User: The target is a bacterial rubrerythrin diiron-binding domain-containing protein: MKKDQLIEILYKALDSEEEANSHFYTYTIKSLKYYKWLSEDKKEKVKNIITRLRDDSQRHKNMIENLIQQVQESERNVF

The starting antibody Fv, numbered sequentially along each chain, is: VH: EVTLKESGPALVKPTQTLTLTCTFSGFSGYFRFIEVGWIRQPPGKALEWLANIRYRNRKYYNPSLKNRLTISKDTSKNQVVLTMTNMDPVDTATYYCARALSSRLLVWGQGTMVTVSS VL: DIQMTQSPSSLSASVGDRVTITCLASEDISRNLAWYQQKPGKAPKLLIYAGSNLQSGVPSRFSGSGSGTDYTLTISSLQPEDFATYYCQQYDISSTTFGGGTKVEIK

Model: Structures and outcomes alike come from computation, with no assay behind them.

User: What happens with VH E to Q at position 35 and Y to H at 55?

Model: VH E35 grazes target Y11, while VH Y55 lies against target Y11 and D15, hydrogen-bonding to the former's backbone. The swaps are predicted to be tolerated, without gain, so the start remains the baseline. Glutamine still grazes Y11, and histidine keeps that packing and bonds to D15, probably replacing tyrosine adequately.

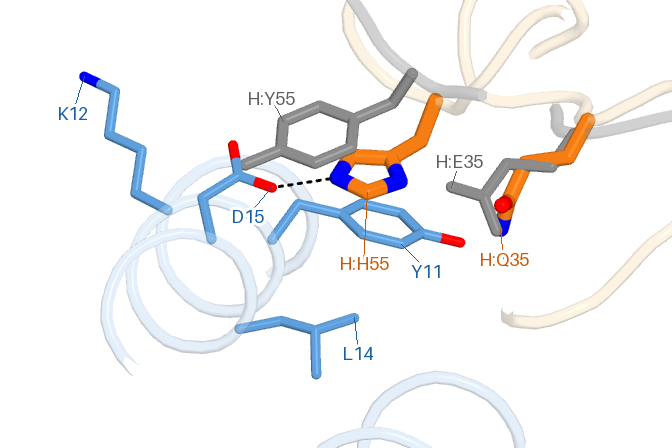
VH Y to H at 55 and E to Q at 35 (old gray, new orange), with target Y11 and D15 (blue). In every panel, a dashed line is a polar contact in that particular model; the text counts only contacts that most of the models share.

User: And VH L to R at position 101, with VL S to A at 30?

Model: The leucine touches target E65, and the serine bonds to target R54. Predicted binding is unchanged. In a shifted pose, arginine pairs with target E18 and E65, and alanine meets target T26 and I29. VH S102 and R104 lose E65, perhaps cancelling the gain.

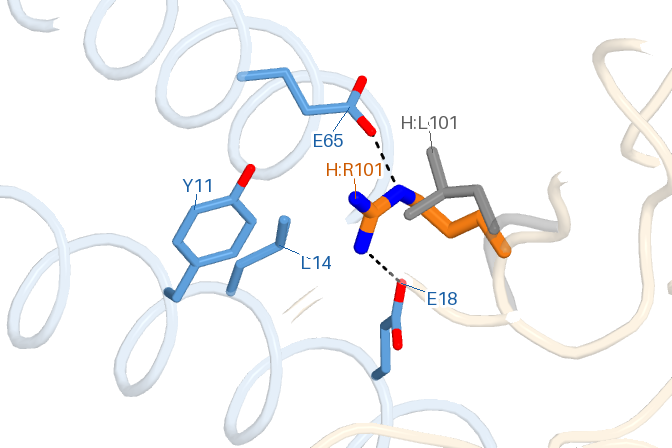
VH L to R at 101 near target E18 and E65, with the old binder overlaid on the new pose.

User: What about VH F to R at position 33 and Y to M at 55, plus VL S to F at 30?

Model: VH F33 nestles against target D4, I7, E8 and Y11; the others contact target Y11, D15 and R54. This variant is inferior by the score. It has no reliable pose, so blaming lost aromatic packing is conjecture.

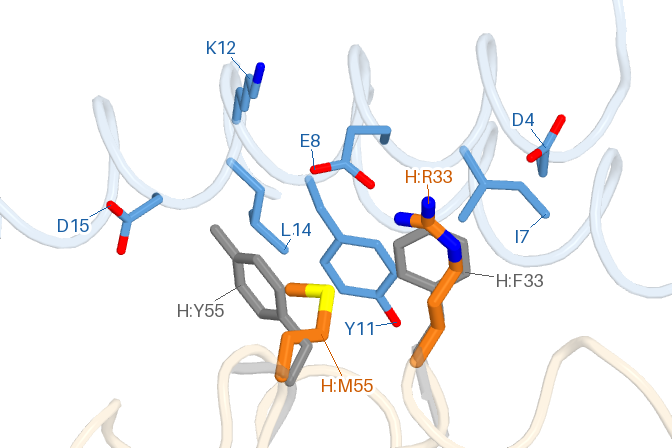
VH F to R at 33 and Y to M at 55, overlaid on the earlier pose near target I7 and Y11.

User: VH Y to I at position 55, R to E at 58 and S to F at 102?

Model: The tyrosine covers target Y11, the arginine pairs with target D15, and the serine bonds to target E18 and E65. Predicted binding is far weaker. Placement is uncertain, but this acidic surface may disfavor an added carboxylate and a bulky nonpolar ring.

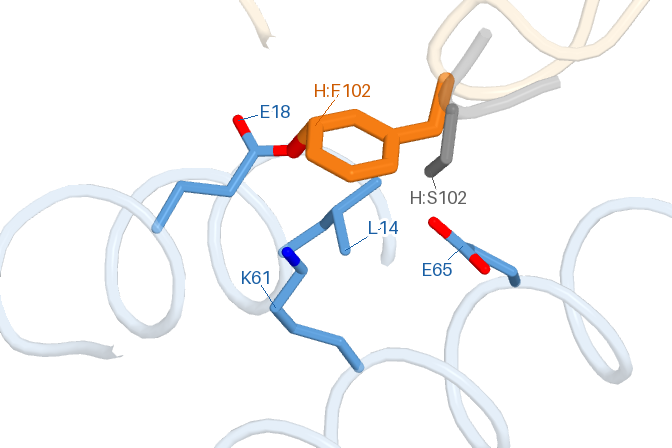
VH S to F at 102, with target E18 and E65.

User: VH Y to I at position 55 and R to D at 58, with VL N to E at 32?

Model: The VH residues contact target Y11 and D15, and VL N32 bonds to target Q58 and K61. The swaps are expected to reduce affinity. No dependable pose emerges, though repulsion from D15 is plausible.

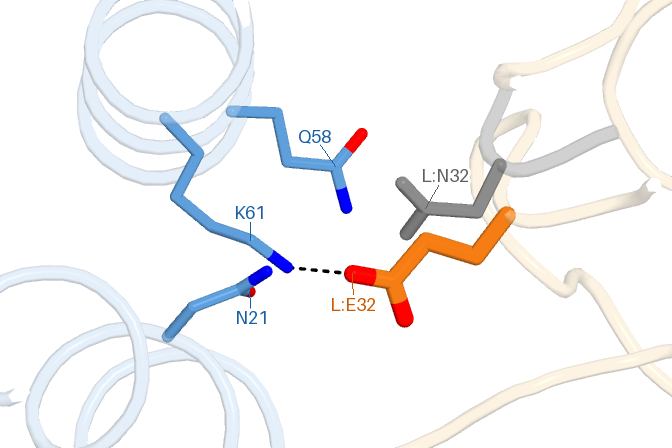
VL N to E at 32, with target Q58 and K61.

User: How about VH Y to H at position 55 and R to S at 104, plus VL I to F at 93?

Model: The tyrosine contacts target Y11 and D15, the arginine pairs with target E65, and the isoleucine brushes target E18 and S22. The variant scores about level. Histidine again bonds to D15, and phenylalanine reaches target H23, possibly offsetting the lost salt bridge.

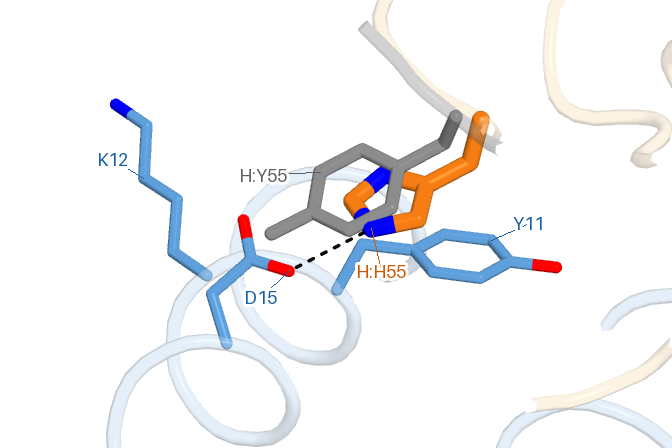
VH Y to H at 55, with target Y11 and D15.

User: VH F to Y at position 33, with VL N to T at 53 and I to G at 93?

Model: VH F33 covers target D4, I7, E8 and Y11, whereas the VL residues make little or no contact. The swaps are predicted to be tolerated. Tyrosine retains I7 and Y11, and new salt bridges elsewhere may compensate for its reduced packing.

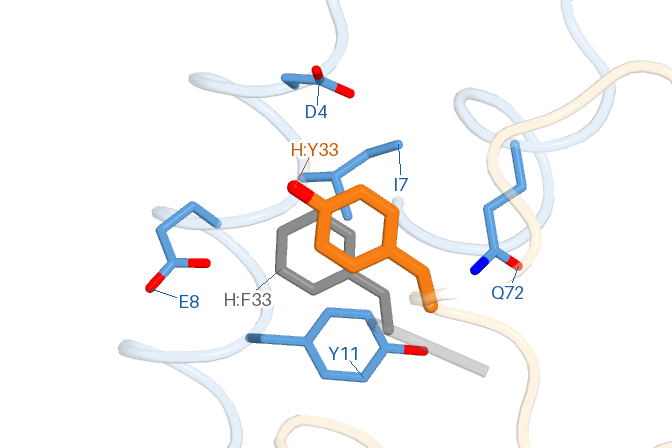
VH F to Y at 33, with target I7 and Y11.

User: VH R to S at position 32, E to D at 35 and L to I at 101?

Model: The arginine pairs with target D4 and E8, the glutamate grazes target Y11, and the leucine touches target E65. Predicted binding holds steady. Serine and aspartate make no lasting contact, but isoleucine adds target Q69, perhaps balancing the loss.

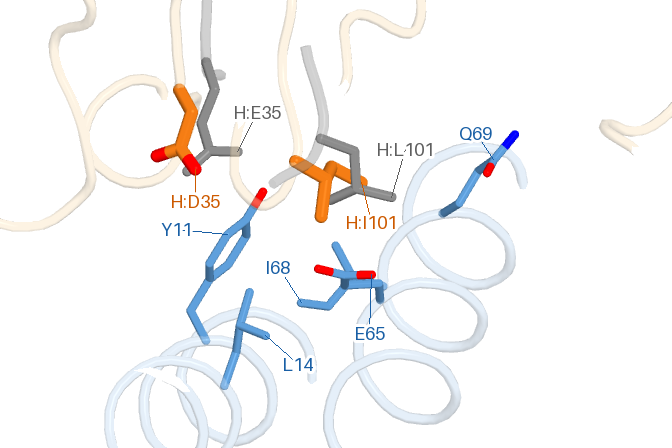
VH L to I at 101 and E to D at 35, with target Y11, E65 and Q69.

User: VH Y to N at position 30, with VL D to Q at 28?

Model: The tyrosine rests on target D4, and the aspartate pairs with target R54. This variant is superior by the score and becomes the baseline. Both amides hydrogen-bond to those same partners, and VH Y55 gains a bond to target E8. These bonds may help, though neither swap is isolated.

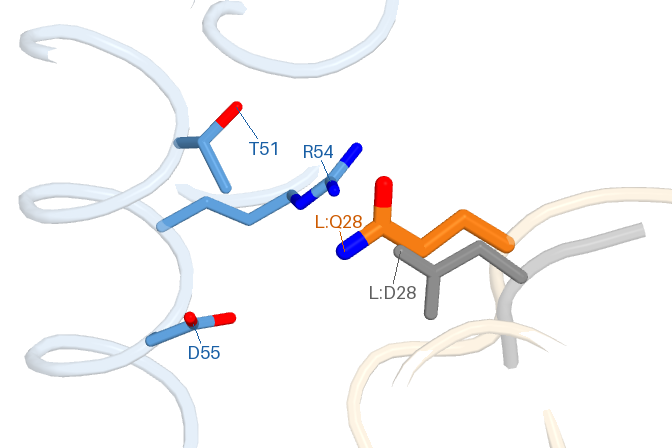
VL D to Q at 28, with target R54.

User: VH N to R at position 30, E to Y at 35 and R to L at 58?

Model: These contact target D4, Y11 and D15, respectively. The combination is predicted to be severely damaging. Arginine pairs with D4 and tyrosine meets Y11, but leucine loses D15. VH F33 also loses D4 and VH Y55 its bond to target E8, suggesting a disturbed local fit.

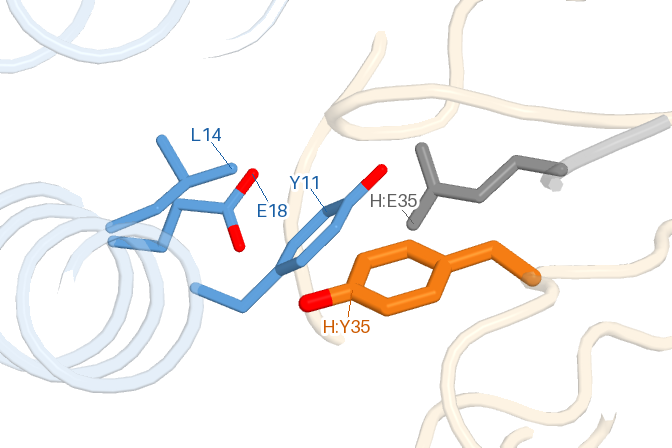
VH E to Y at 35, with target Y11 and L14.

User: VH N to Y at position 30 and F to Y at 33?

Model: The asparagine bonds to target D4, within the patch VH F33 covers. By the model, this variant is less likely to bind. VH Y30 touches D4 without bonding, and VH Y33 loses target D4 and I7; either change could be responsible.

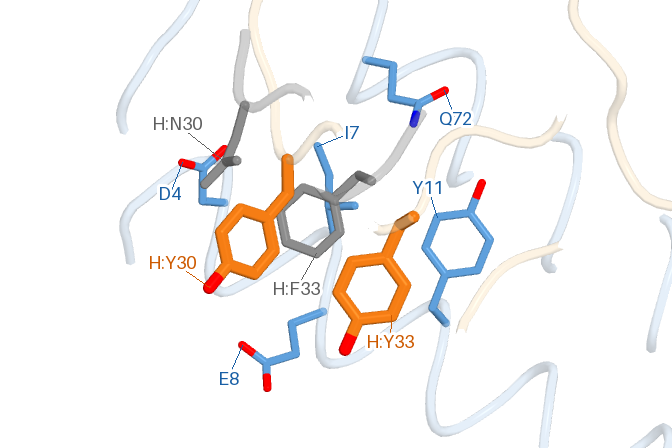
VH F to Y at 33 and N to Y at 30, with target D4, I7 and Y11.

User: What about VL E to D at position 27, Q to D at 28 and S to A at 30?

Model: The glutamate pairs with target K30, and the others bond to target R54. Predicted binding is stronger, making this the baseline. The aspartates form salt bridges with K30 and R54, while alanine lies against R54 and bonds through its backbone to target Q58. VL R31 gains target D55, suggesting a better-seated loop.

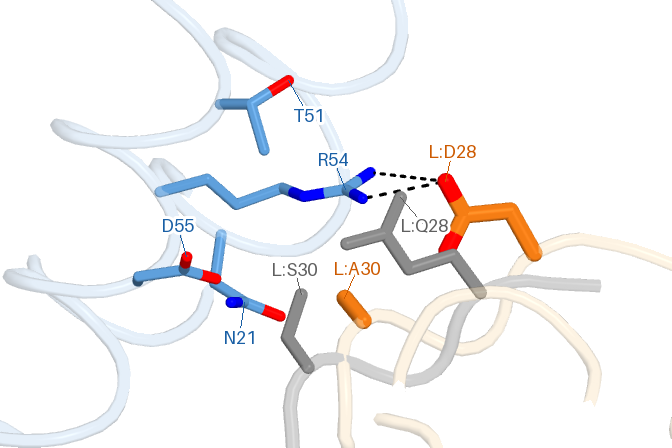
VL S to A at 30 and Q to D at 28, with target R54 and D55.

User: VH F to L at position 33, E to I at 35 and S to R at 102?

Model: The phenylalanine covers the patch around target Y11, which the glutamate grazes; the serine bonds to target E18 and E65. The swaps are expected to reduce affinity. Isoleucine takes over Y11 packing from position 33. Arginine pairs with both target glutamates but approaches target K61, where repulsion may outweigh the benefit.

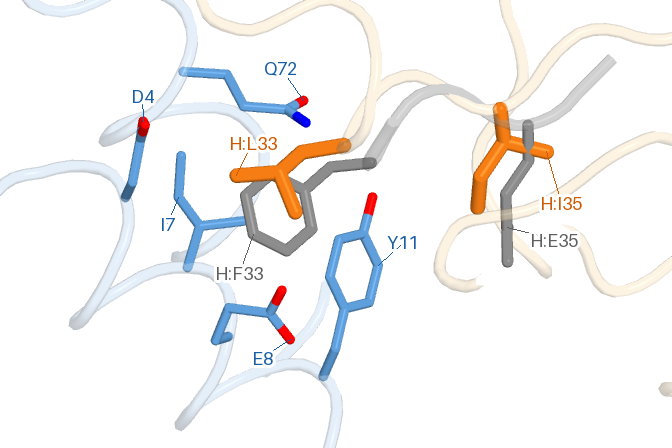
VH F to L at 33 and E to I at 35, with target I7 and Y11.

User: VH F to Y at position 33, with VL R to Y at 31 and A to V at 50?

Model: VH F33 covers its usual patch, VL R31 pairs with target D55, and both VL residues contact target Q58. The variant is inferior by the score. VH Y33 bonds to target E8 and valine meets target N62, but the D55 bridge disappears and VL N32 loses hydrogen bonds, plausibly explaining the drop.

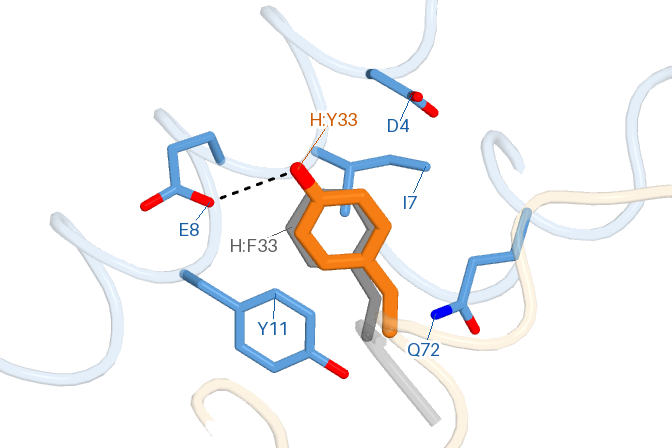
VH F to Y at 33, with target E8 and Y11.

User: VH Y to P at position 55, R to L at 58 and R to K at 104?

Model: The tyrosine contacts target Y11, and the arginines pair with target D15 and E65, respectively. The combination is predicted to be advantageous and becomes the baseline. Proline keeps Y11 packing, lysine keeps the E65 bridge, and leucine makes no lasting contact. VH L101 gains target Y11 and Q69, suggesting a closer fit.

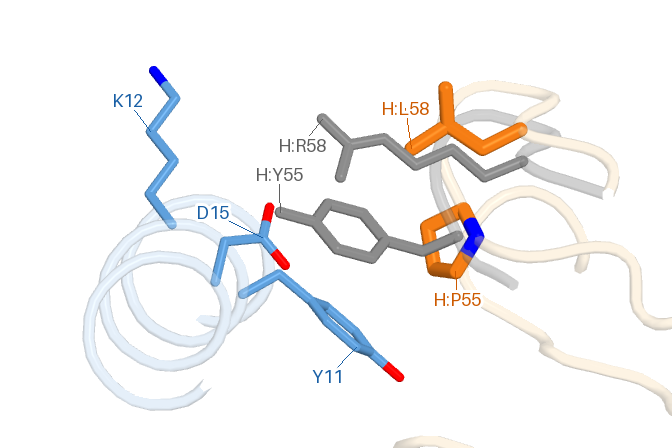
VH Y to P at 55 and R to L at 58, with target Y11 and D15.

User: Which design is best overall, and what does this target want?

Model: The best carries VH N30, P55, L58 and K104 with VL D27 and A30: VH: EVTLKESGPALVKPTQTLTLTCTFSGFSGNFRFIEVGWIRQPPGKALEWLANIRPRNLKYYNPSLKNRLTISKDTSKNQVVLTMTNMDPVDTATYYCARALSSKLLVWGQGTMVTVSS VL: DIQMTQSPSSLSASVGDRVTITCLASDDIARNLAWYQQKPGKAPKLLIYAGSNLQSGVPSRFSGSGSGTDYTLTISSLQPEDFATYYCQQYDISSTTFGGGTKVEIK

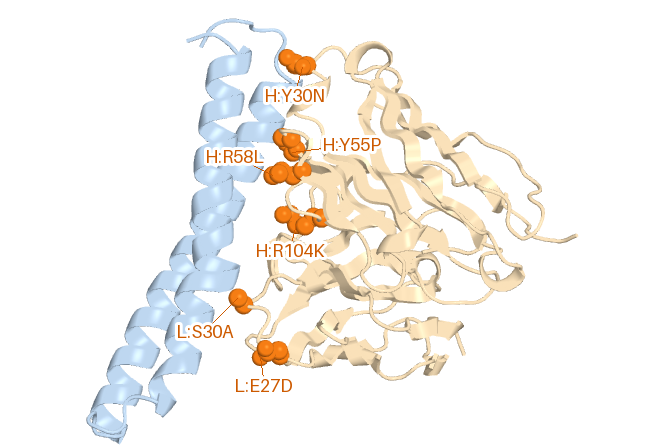
The final complex, with target pale blue, binder pale orange and changed side chains as orange spheres.

Its predicted binding is far stronger than the start's, with moderate confidence in the interface. Because swaps come in groups, individual preferences are inferences.

In VH, the predictions favor nonpolar F33, P55 and L101 around target Y11, and small hydrogen-bonding N30 and S102 at target D4 and E65. Positive VH R32, R54, R56 and K104 meet target E8, E18, D15 and E65. In VL, they favor acidic D27 and D28 facing target K30 and R54, a small A30, R31 opposite target D55, and a neutral, polar N32.

They disfavor combinations that put acids at VH 58 or VL 32, add bulk at VH 35 or 102, remove the aromatic ring at VH 33, or sacrifice the charge at VL 31.